The target is the HTH-type transcriptional regulator HdfR from Actinomycetes.

Target sequence: MTYLDLRLVRYFTVVAAHRHFGRAAAELRIAQPSLSRQIRNLEQRLGARLIDRTPQGSRLTEAGEVFLPRANTILRAIAAATRATAQPDNHRLHRRDHHSPGHP

Starting minibinder sequence: SEIREEFEEMLSKLDSSASSSLLKSLETGDFDSPEFEKALEDILVYLMENGSDDTVRRFLYYLLVVVTRIALYRRRRR

Here is the predicted structure of the unmutated complex.
Amino acid sequence: MTYLDLRLVRYFTVVAAHRHFGRAAAELRIAQPSLSRQIRNLEQRLGARLIDRTPQGSRLTEAGEVFLPRANTILRAIAAATRATAQPDNHRLHRRDHHSPGHP
Amino acid sequence: SEIREEFEEMLSKLDSSASSSLLKSLETGDFDSPEFEKALEDILVYLMENGSDDTVRRFLYYLLVVVTRIALYRRRRR
């Protein structure tokens, strides 16, 4: 599979914010084992471990610390792009300079 | 790497100021600038308007893999 589901990126940012898989899973309303598998899937696709488990919950690895700002940038850019494509008054000028015969 | 080369080829085919800006960011390794985020947004708008969901997801896959690898490499060299 040669694409990335944005849910994996979003799930990562929620785990990073909570520093705890259980609390993140509760917020996301999914089972914790499912969240854990999704994070592993993301890590495999990136080729780096992003999150270490600790007795108190979890913390970011060095790669996770690097990835997090980029994850947030991507999510912001997607949200902005989605809004831009949904608005009828987008500033992209679509000149329809087709010369229509007049209706006298 | 093969993934980076494929991503750079994808960006080159877009042939826009946004894709040129993104290619420059890959060379400099600066992914924290407003210019990078603006270029990314512009490319995503274009792909959402002219491509498929699979095209957008594939772009994001390449982007995140390549950017993360470059950023991690540069951090370890500091």
């Amino acid at each position: 599979m040669t694409y990335l589901d944005l849910r994996l990126v979003r799930y990562f940012t929620v785990v990073a914010a909570h520093r705890h898989f259980g609390r993140a899973a509760a917020e996301l309303r999914i089972a914790q084992p499912s969240l854990s598998r999704q994070i592993r899937n993301l890590e495999q696709r990136l080729g780096a471990r992003l999150i270490d488990r600790t007795p108190q919950g979890s913390r970011l690895t060095e790669a996770g610390e690097v990835f997090l700002p980029r994850a947030n940038t991507i999510l912001r850019a997607i949200a902005a792009a989605t809004r831009a494509t949904a608005q009828p008054d987008n500033h992209r000028l679509h000149r329809r300079d087709h010369h229509s015969p007049g209706h006298p | 790497s093969e993934i980076r080369e494929e991503f750079e080829e994808m960006l080159s085919k877009l042939d826009s100021s946004a894709s040129s800006s993104l290619l420059k960011s890959l060379e400099t390794g600066d992914f924290d600038s407003p210019e990078f985020e603006k270029a990314l947004e512009d490319i995503l708008v274009y792909l959402m308007e002219n491509g498929s969901d699979d095209t957008v997801r594939r772009f994001l896959y390449y982007l995140l893999v390549v950017v993360t690898r470059i950023a991690l490499y540069r951090r370890r060299r500091r």

Every structure and binding outcome here is a computed prediction, and none has been measured.

## Mutant 1: D32E and V45L

For the D32E/V45L mutant, predicted affinity stays level with the parent, meaning the best design so far, here the starting sequence. In a binder loop, E32 keeps the salt bridge that D32 makes with target R70. On the binder's third helix, the longer leucine at position 45 trades target A81 for A84 and T85, while binder E49 loses T85. The packing seems to be redistributed with no net gain, and neither replacement is kept.

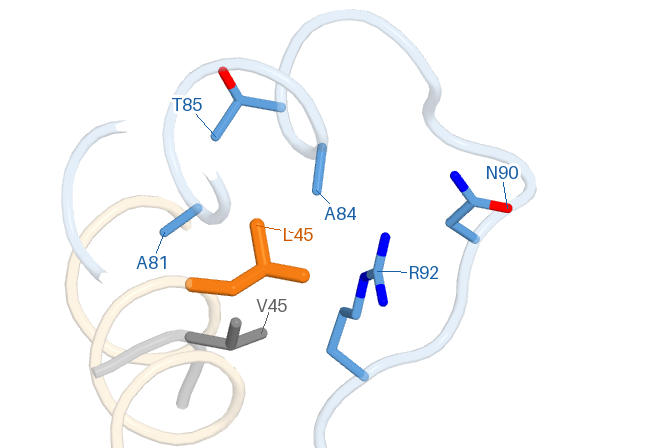
V45L near target A81, A84 and T85, with the old side chain gray, the new one orange and target residues blue. Dashes in these pictures mark polar contacts in a single prediction; some don't hold up in repeat predictions, and the text doesn't count them.

## Mutant 2: L40F and R57K

Computationally, the binder carrying L40F and R57K binds far less favorably than the parent. L40, on the third helix, rests against target I74 and A77, whereas phenylalanine meets T73 and I74. Binder F36 and E37 both lose T73, and M48 loses T85, so the ring may be displacing the helix. On the fourth helix, K57 still touches target Y3 but lacks R57's backbone hydrogen bond with target L4. New polar contacts to target R70 and R76 apparently do not compensate, and the parent stays.

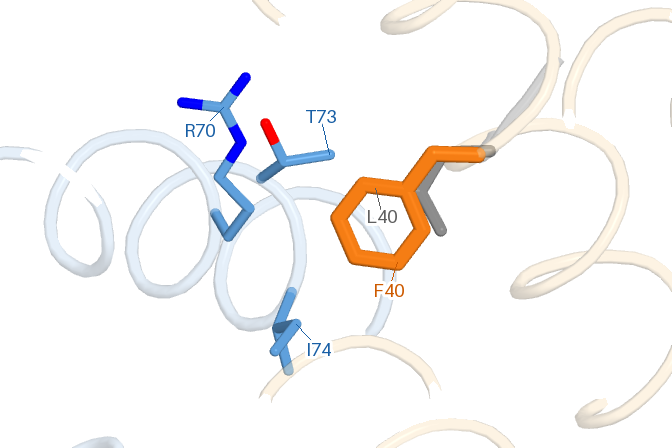
L40F near target R70, T73 and I74, with the old binder laid onto the new pose.

## Mutant 3: E41Y and L72K

E41Y with L72K is a large predicted regression from the parent. Tyrosine at position 41 keeps the glutamate's contact with target A80 and adds A81. L72, toward the end of the fourth helix, lies against target E62, A63 and V66, but lysine only grazes the last two. Binder R75 also loses its salt bridge to target E65. A positive charge might look attractive beside these glutamates, yet the site seems to prefer leucine's branched, nonpolar surface. The mutant is set aside.

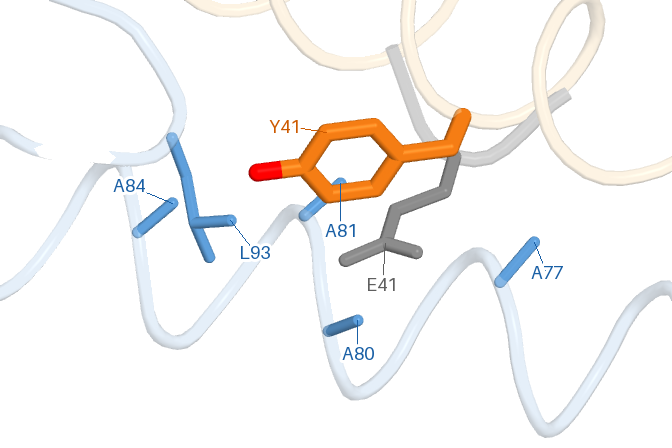
E41Y near target A77, A80, A81 and A84.

## Mutant 4: L72E and R76Y

With L72E and R76Y, predicted affinity falls sharply relative to the parent. E72 gives up leucine's packing and merely brushes target A48 and A63. One helical turn along, binder R76 forms a salt bridge with target E62, while tyrosine finds no lasting partner. The pair adds negative charge and removes positive charge beside an acidic patch, which could compound the loss of nonpolar contact. Both replacements are dropped.

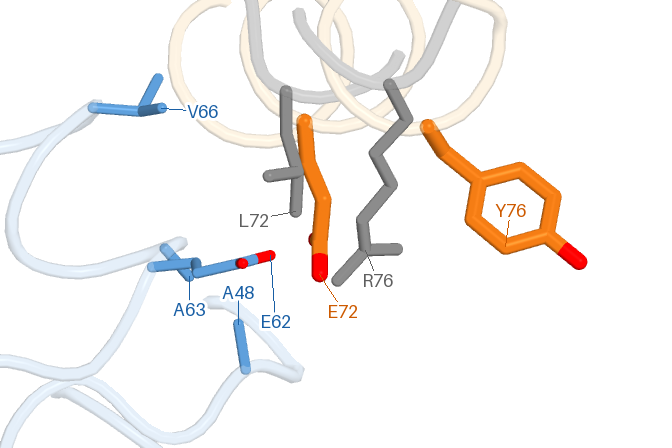
L72E and R76Y near target A48, E62, A63 and V66.

## Mutant 5: F31L, R57E and Y61T

In the model, the binder with F31L, R57E and Y61T binds comparably to the parent. Leucine at loop position 31 lies against target R70, as phenylalanine does. The other replacements face the target's N-terminal loop, where binder R57 engages Y3 and L4, and binder Y61 touches T2 and Y3. Neither E57 nor T61 holds a consistent contact. These parental interactions therefore appear to contribute little, perhaps because a chain end is mobile. The parent is unchanged.

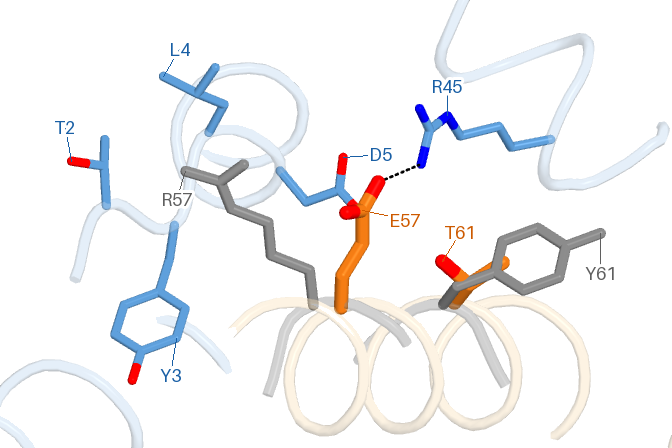
Y61T and R57E near target T2, Y3, L4, D5 and R45.

## Mutant 6: R57Q and R75Q

R57Q with R75Q brings no predicted change from the parent. Q57 only skims target T2, Y3 and L4, without the arginine's backbone hydrogen bond. Q75, near the binder's C-terminus, still leans on target E62 and V66 but gives up the salt bridges to E62 and E65. Exposed charge pairs compete with water and often add little, which may explain the tolerance. Neither glutamine is carried forward.

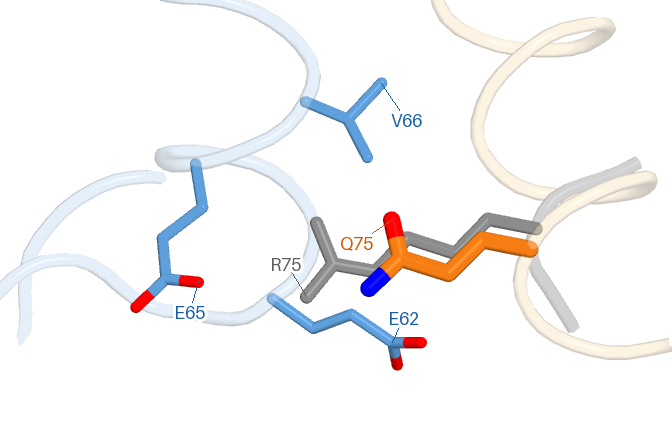
R75Q near target E62, E65 and V66.

## Mutant 7: L40H, R58L and Y61Q

For the L40H/R58L/Y61Q mutant, expected affinity drops far below the parent's. The complex cannot be modelled with confidence, so the new contacts are unknown. In the parent, binder R58 lightly touches target T2 and Y3, and Y61 rests on the same pair. L40H is a plausible culprit, since it puts a polar ring where leucine meets nonpolar target I74 and A77, but the three effects cannot be separated. The parent remains.

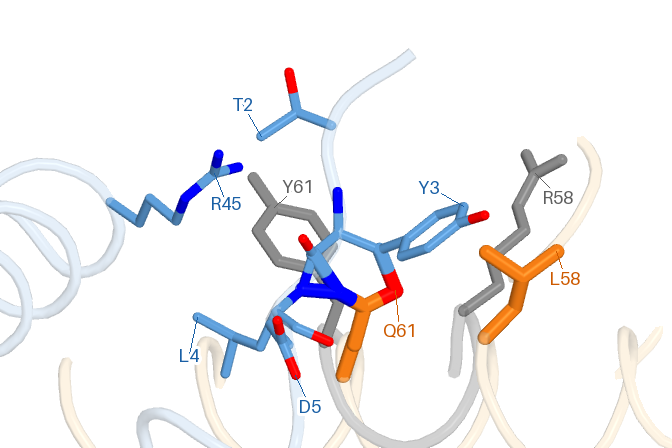
Y61Q and R58L near target T2, Y3, L4, D5 and R45.

## Mutant 8: F36I and L60F

The binder carrying F36I and L60F is computed to bind less favorably than the parent. On the third helix, the shorter isoleucine loses F36's contact with target T73. On the fourth, F60 keeps leucine's partners, target L6 and I78, and adds I74. Binder E37 and E41 also gain packing against target R76 and A81, respectively. Extra contacts need not mean a better fit: the loss at T73 or crowding by the new ring may outweigh them. Both replacements are discarded.

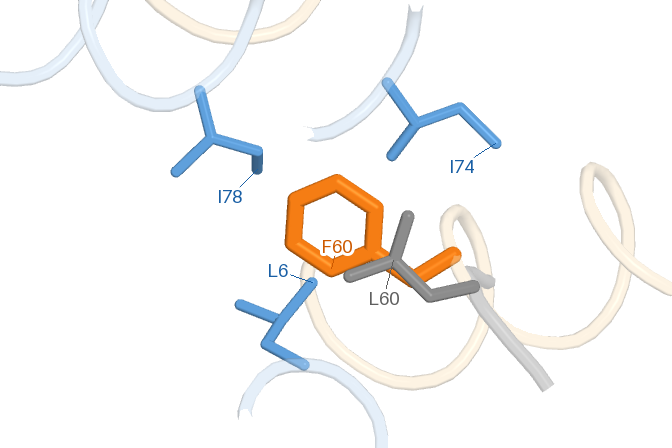
L60F near target L6, I74 and I78.

## Mutant 9: V45I and L72N

V45I with L72N marks a steep predicted decline from the parent. I45 keeps valine's contact with target A81 and extends to A84. The small, polar N72 retains only A63 of leucine's partners, and binder R75 again loses its salt bridge to target E65. Lysine, glutamate and asparagine at position 72 have each accompanied a large setback. Although none is tested alone, the shared loss of nonpolar packing is the likeliest cause. The parent is retained.

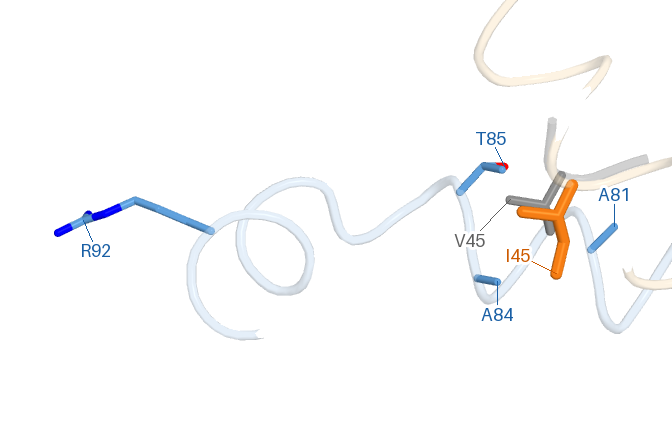
V45I near target A81, A84, T85 and R92.

## Mutant 10: E41A, Y61T and L63F

For the E41A/Y61T/L63F mutant, predicted affinity rises above the parent's. A41 touches target A77 instead of A80, placing a small nonpolar group against an alanine-rich stretch. T61 trades tyrosine's contacts with target T2 and Y3 for M1 and L4, and hydrogen bonds to the L4 backbone. F63, on the fourth helix, presents a broader side chain to leucine's partner, target I74. Binder Y62 now reaches target M1, and binder E37 packs against target R76.

T61 makes no stable contact in mutant 5, so its role seems to depend on its surroundings. No single replacement can take the credit, and all three pass into the new parent.

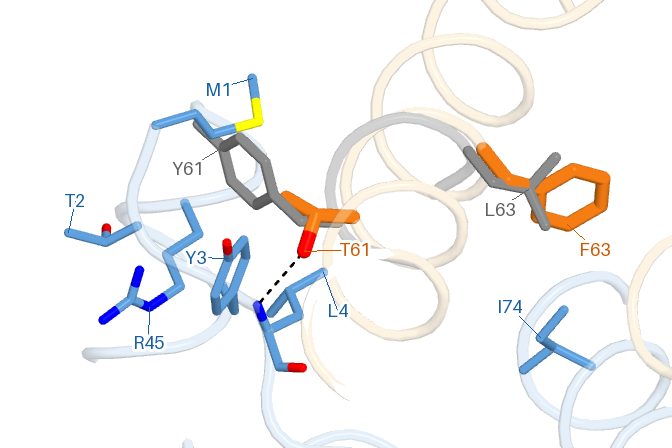
Y61T and L63F near target M1, T2, Y3, L4, R45 and I74.

## Mutant 11: E49R and L60I

Computationally, the binder with E49R and L60I binds more favorably than the new parent. E49, at the end of the third helix, hardly reaches target T85. The longer arginine lies against T85, N90 and H91 and hydrogen bonds to the backbone of target A84, extending the interface into the following loop. I60 keeps this parent's leucine contacts with target L6, I74 and I78. The contacts point toward R49 as the source of the gain, though a subtler fit by I60 is possible. Both replacements join the parent.

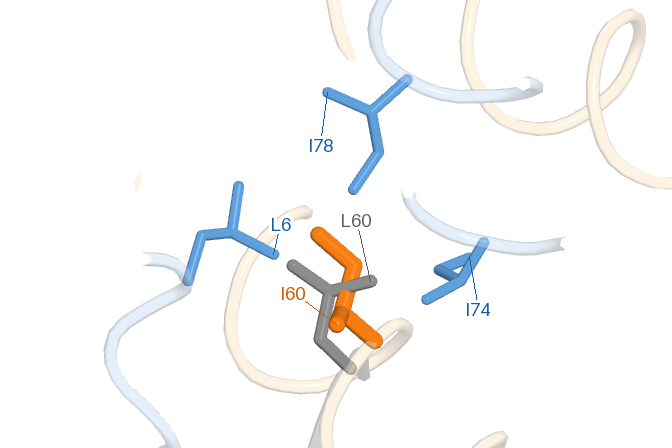
L60I near target L6, I74 and I78.

## Mutant 12: K13S and F31L

K13S with F31L represents no predicted change from the parent. Position 13, on the binder's first helix, has no regular contact with the target as either lysine or serine. L31 again takes over phenylalanine's contact with target R70, suggesting that an aromatic ring is unnecessary there. Neither replacement is adopted.

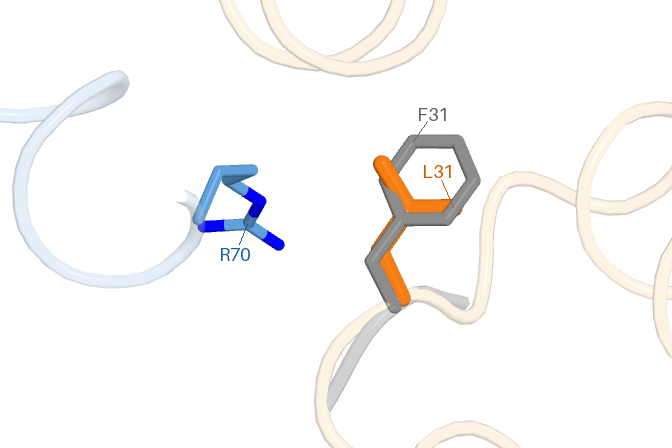
F31L beside target R70.

## Mutant 13: S20R and R58E

With S20R and R58E, modelled affinity holds at the parent's level. Position 20, on the second helix, stays clear of the target before and after. Binder R58 rests against target Y3 in this parent, and glutamate does likewise despite its opposite charge. That contact probably relies on the side chain's carbon stem more than its charged tip. The parent stands.

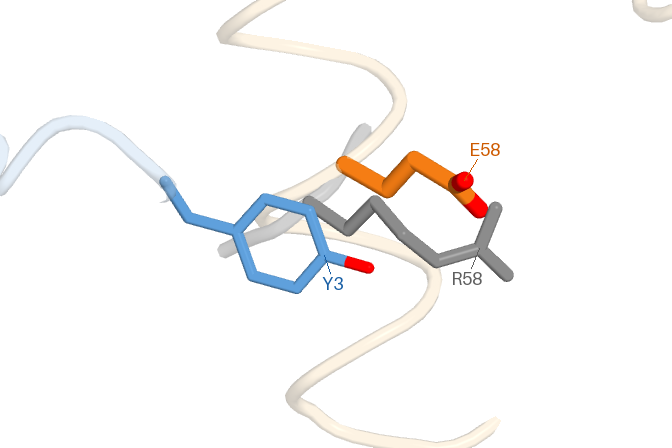
R58E beside target Y3.

## Mutant 14: L40F and Y62F

The binder carrying L40F and Y62F is predicted to bind much less favorably than the parent. F62 keeps tyrosine's contact with target M1, and F40 keeps leucine's with target I74 and A77. The differences lie elsewhere: binder L44 gains target A81, but binder I3, E37 and A41 lose their packing against target M1, R76 and A77, respectively. Every mutant with a ring at position 40 has fared much worse, which suggests that its bulk disturbs the seating of the third helix. This pair is left behind.

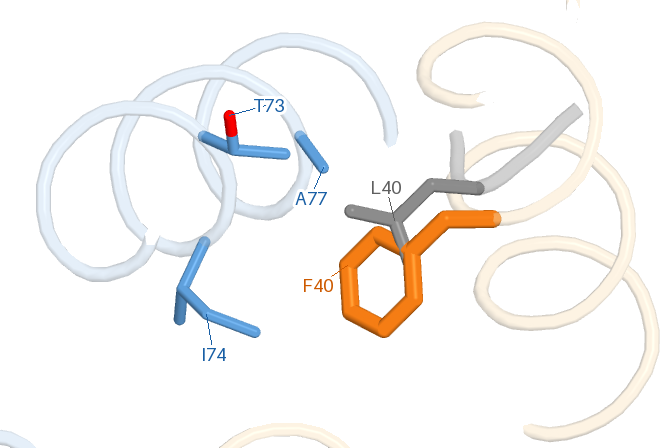
L40F near target T73, I74 and A77.

## Mutant 15: K13S, F31L and D54E

Together, K13S, F31L and D54E amount to no predicted change from the parent. As in mutant 12, S13 stays off the interface and L31 meets target R70. Early in the fourth helix, E54 touches target Y3 just as aspartate does, so the extra methylene appears to make little difference. None of the three is kept.

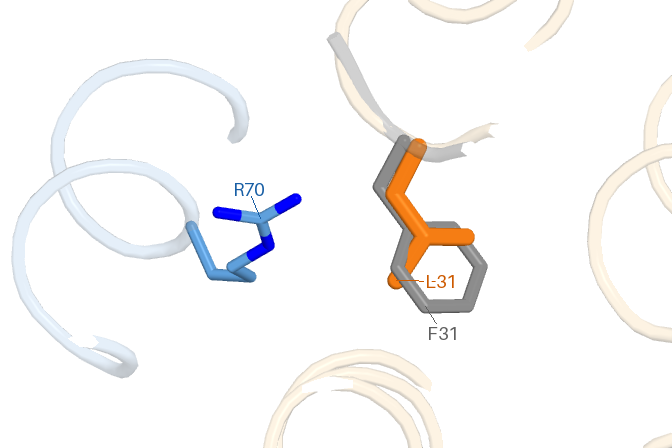
F31L next to target R70.

## Mutant 16: E37D and L44I

For the E37D/L44I mutant, predicted affinity falls a long way below the parent's. Binder E37 packs against target T73 and R76 and forms a salt bridge with the latter, whereas the shorter aspartate only grazes T73. I44 keeps leucine's partners, target A77 and I78, but branches closer to the backbone. Although binder F63 gains target R70, binder L40 loses A77, and M48 and R49 lose their packing on T85. Either conservative replacement could be shifting the third helix, and both are dropped.

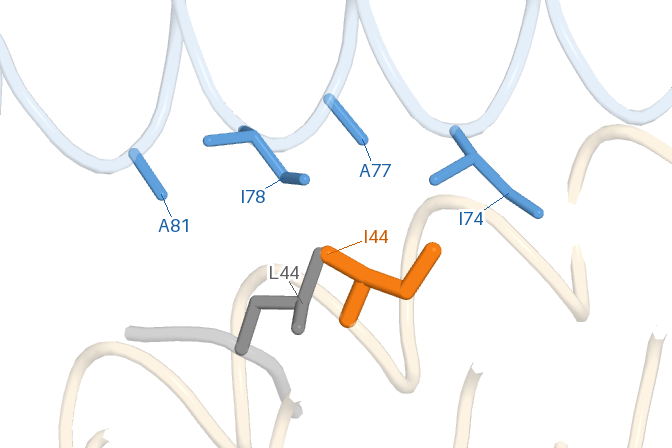
L44I near target I74, A77, I78 and A81.

## The resulting design

The best design overall is mutant 11, which carries E41A, E49R, L60I, Y61T and L63F. It is predicted to bind better than the starting design, and its interface is modelled with confidence.

Final sequence: SEIREEFEEMLSKLDSSASSSLLKSLETGDFDSPEFEKALADILVYLMRNGSDDTVRRFITYFLVVVTRIALYRRRRR

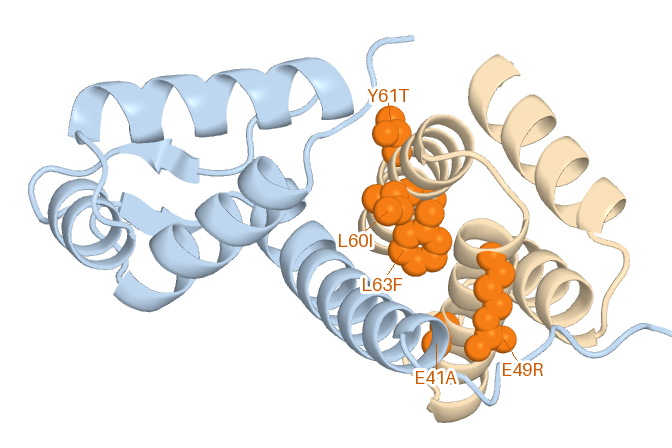
The whole final complex, with the target pale blue, the binder pale orange and side chains that differ from the start shown as orange spheres.

## What HdfR wants from a binder

The predictions favor a nonpolar core, supplied by the binder's third and fourth helices, against target L6, F67, I74, A77 and I78. Binder L40, L44, I60, F63 and L64 provide it, while L72 covers target A63 and V66. The most consistent preferences are for leucine at positions 40 and 72, although the evidence comes from combined replacements.

Around this core, the modelled gains come with a small residue at binder position 41, a threonine at 61 that reaches the backbone of target L4, and an arginine at 49 that reaches the backbone of target A84. The predictions also favor keeping binder F36 and E37 against target T73, with E37 long enough to pair with target R76. Binder positions 13, 20, 31, 32, 54, 57, 58 and 75 each tolerate at least one alternative.

The changes to avoid, on these predictions, are rings at binder position 40 and polar or charged residues at 72. Even conservative replacements at 37 and 44 call for caution.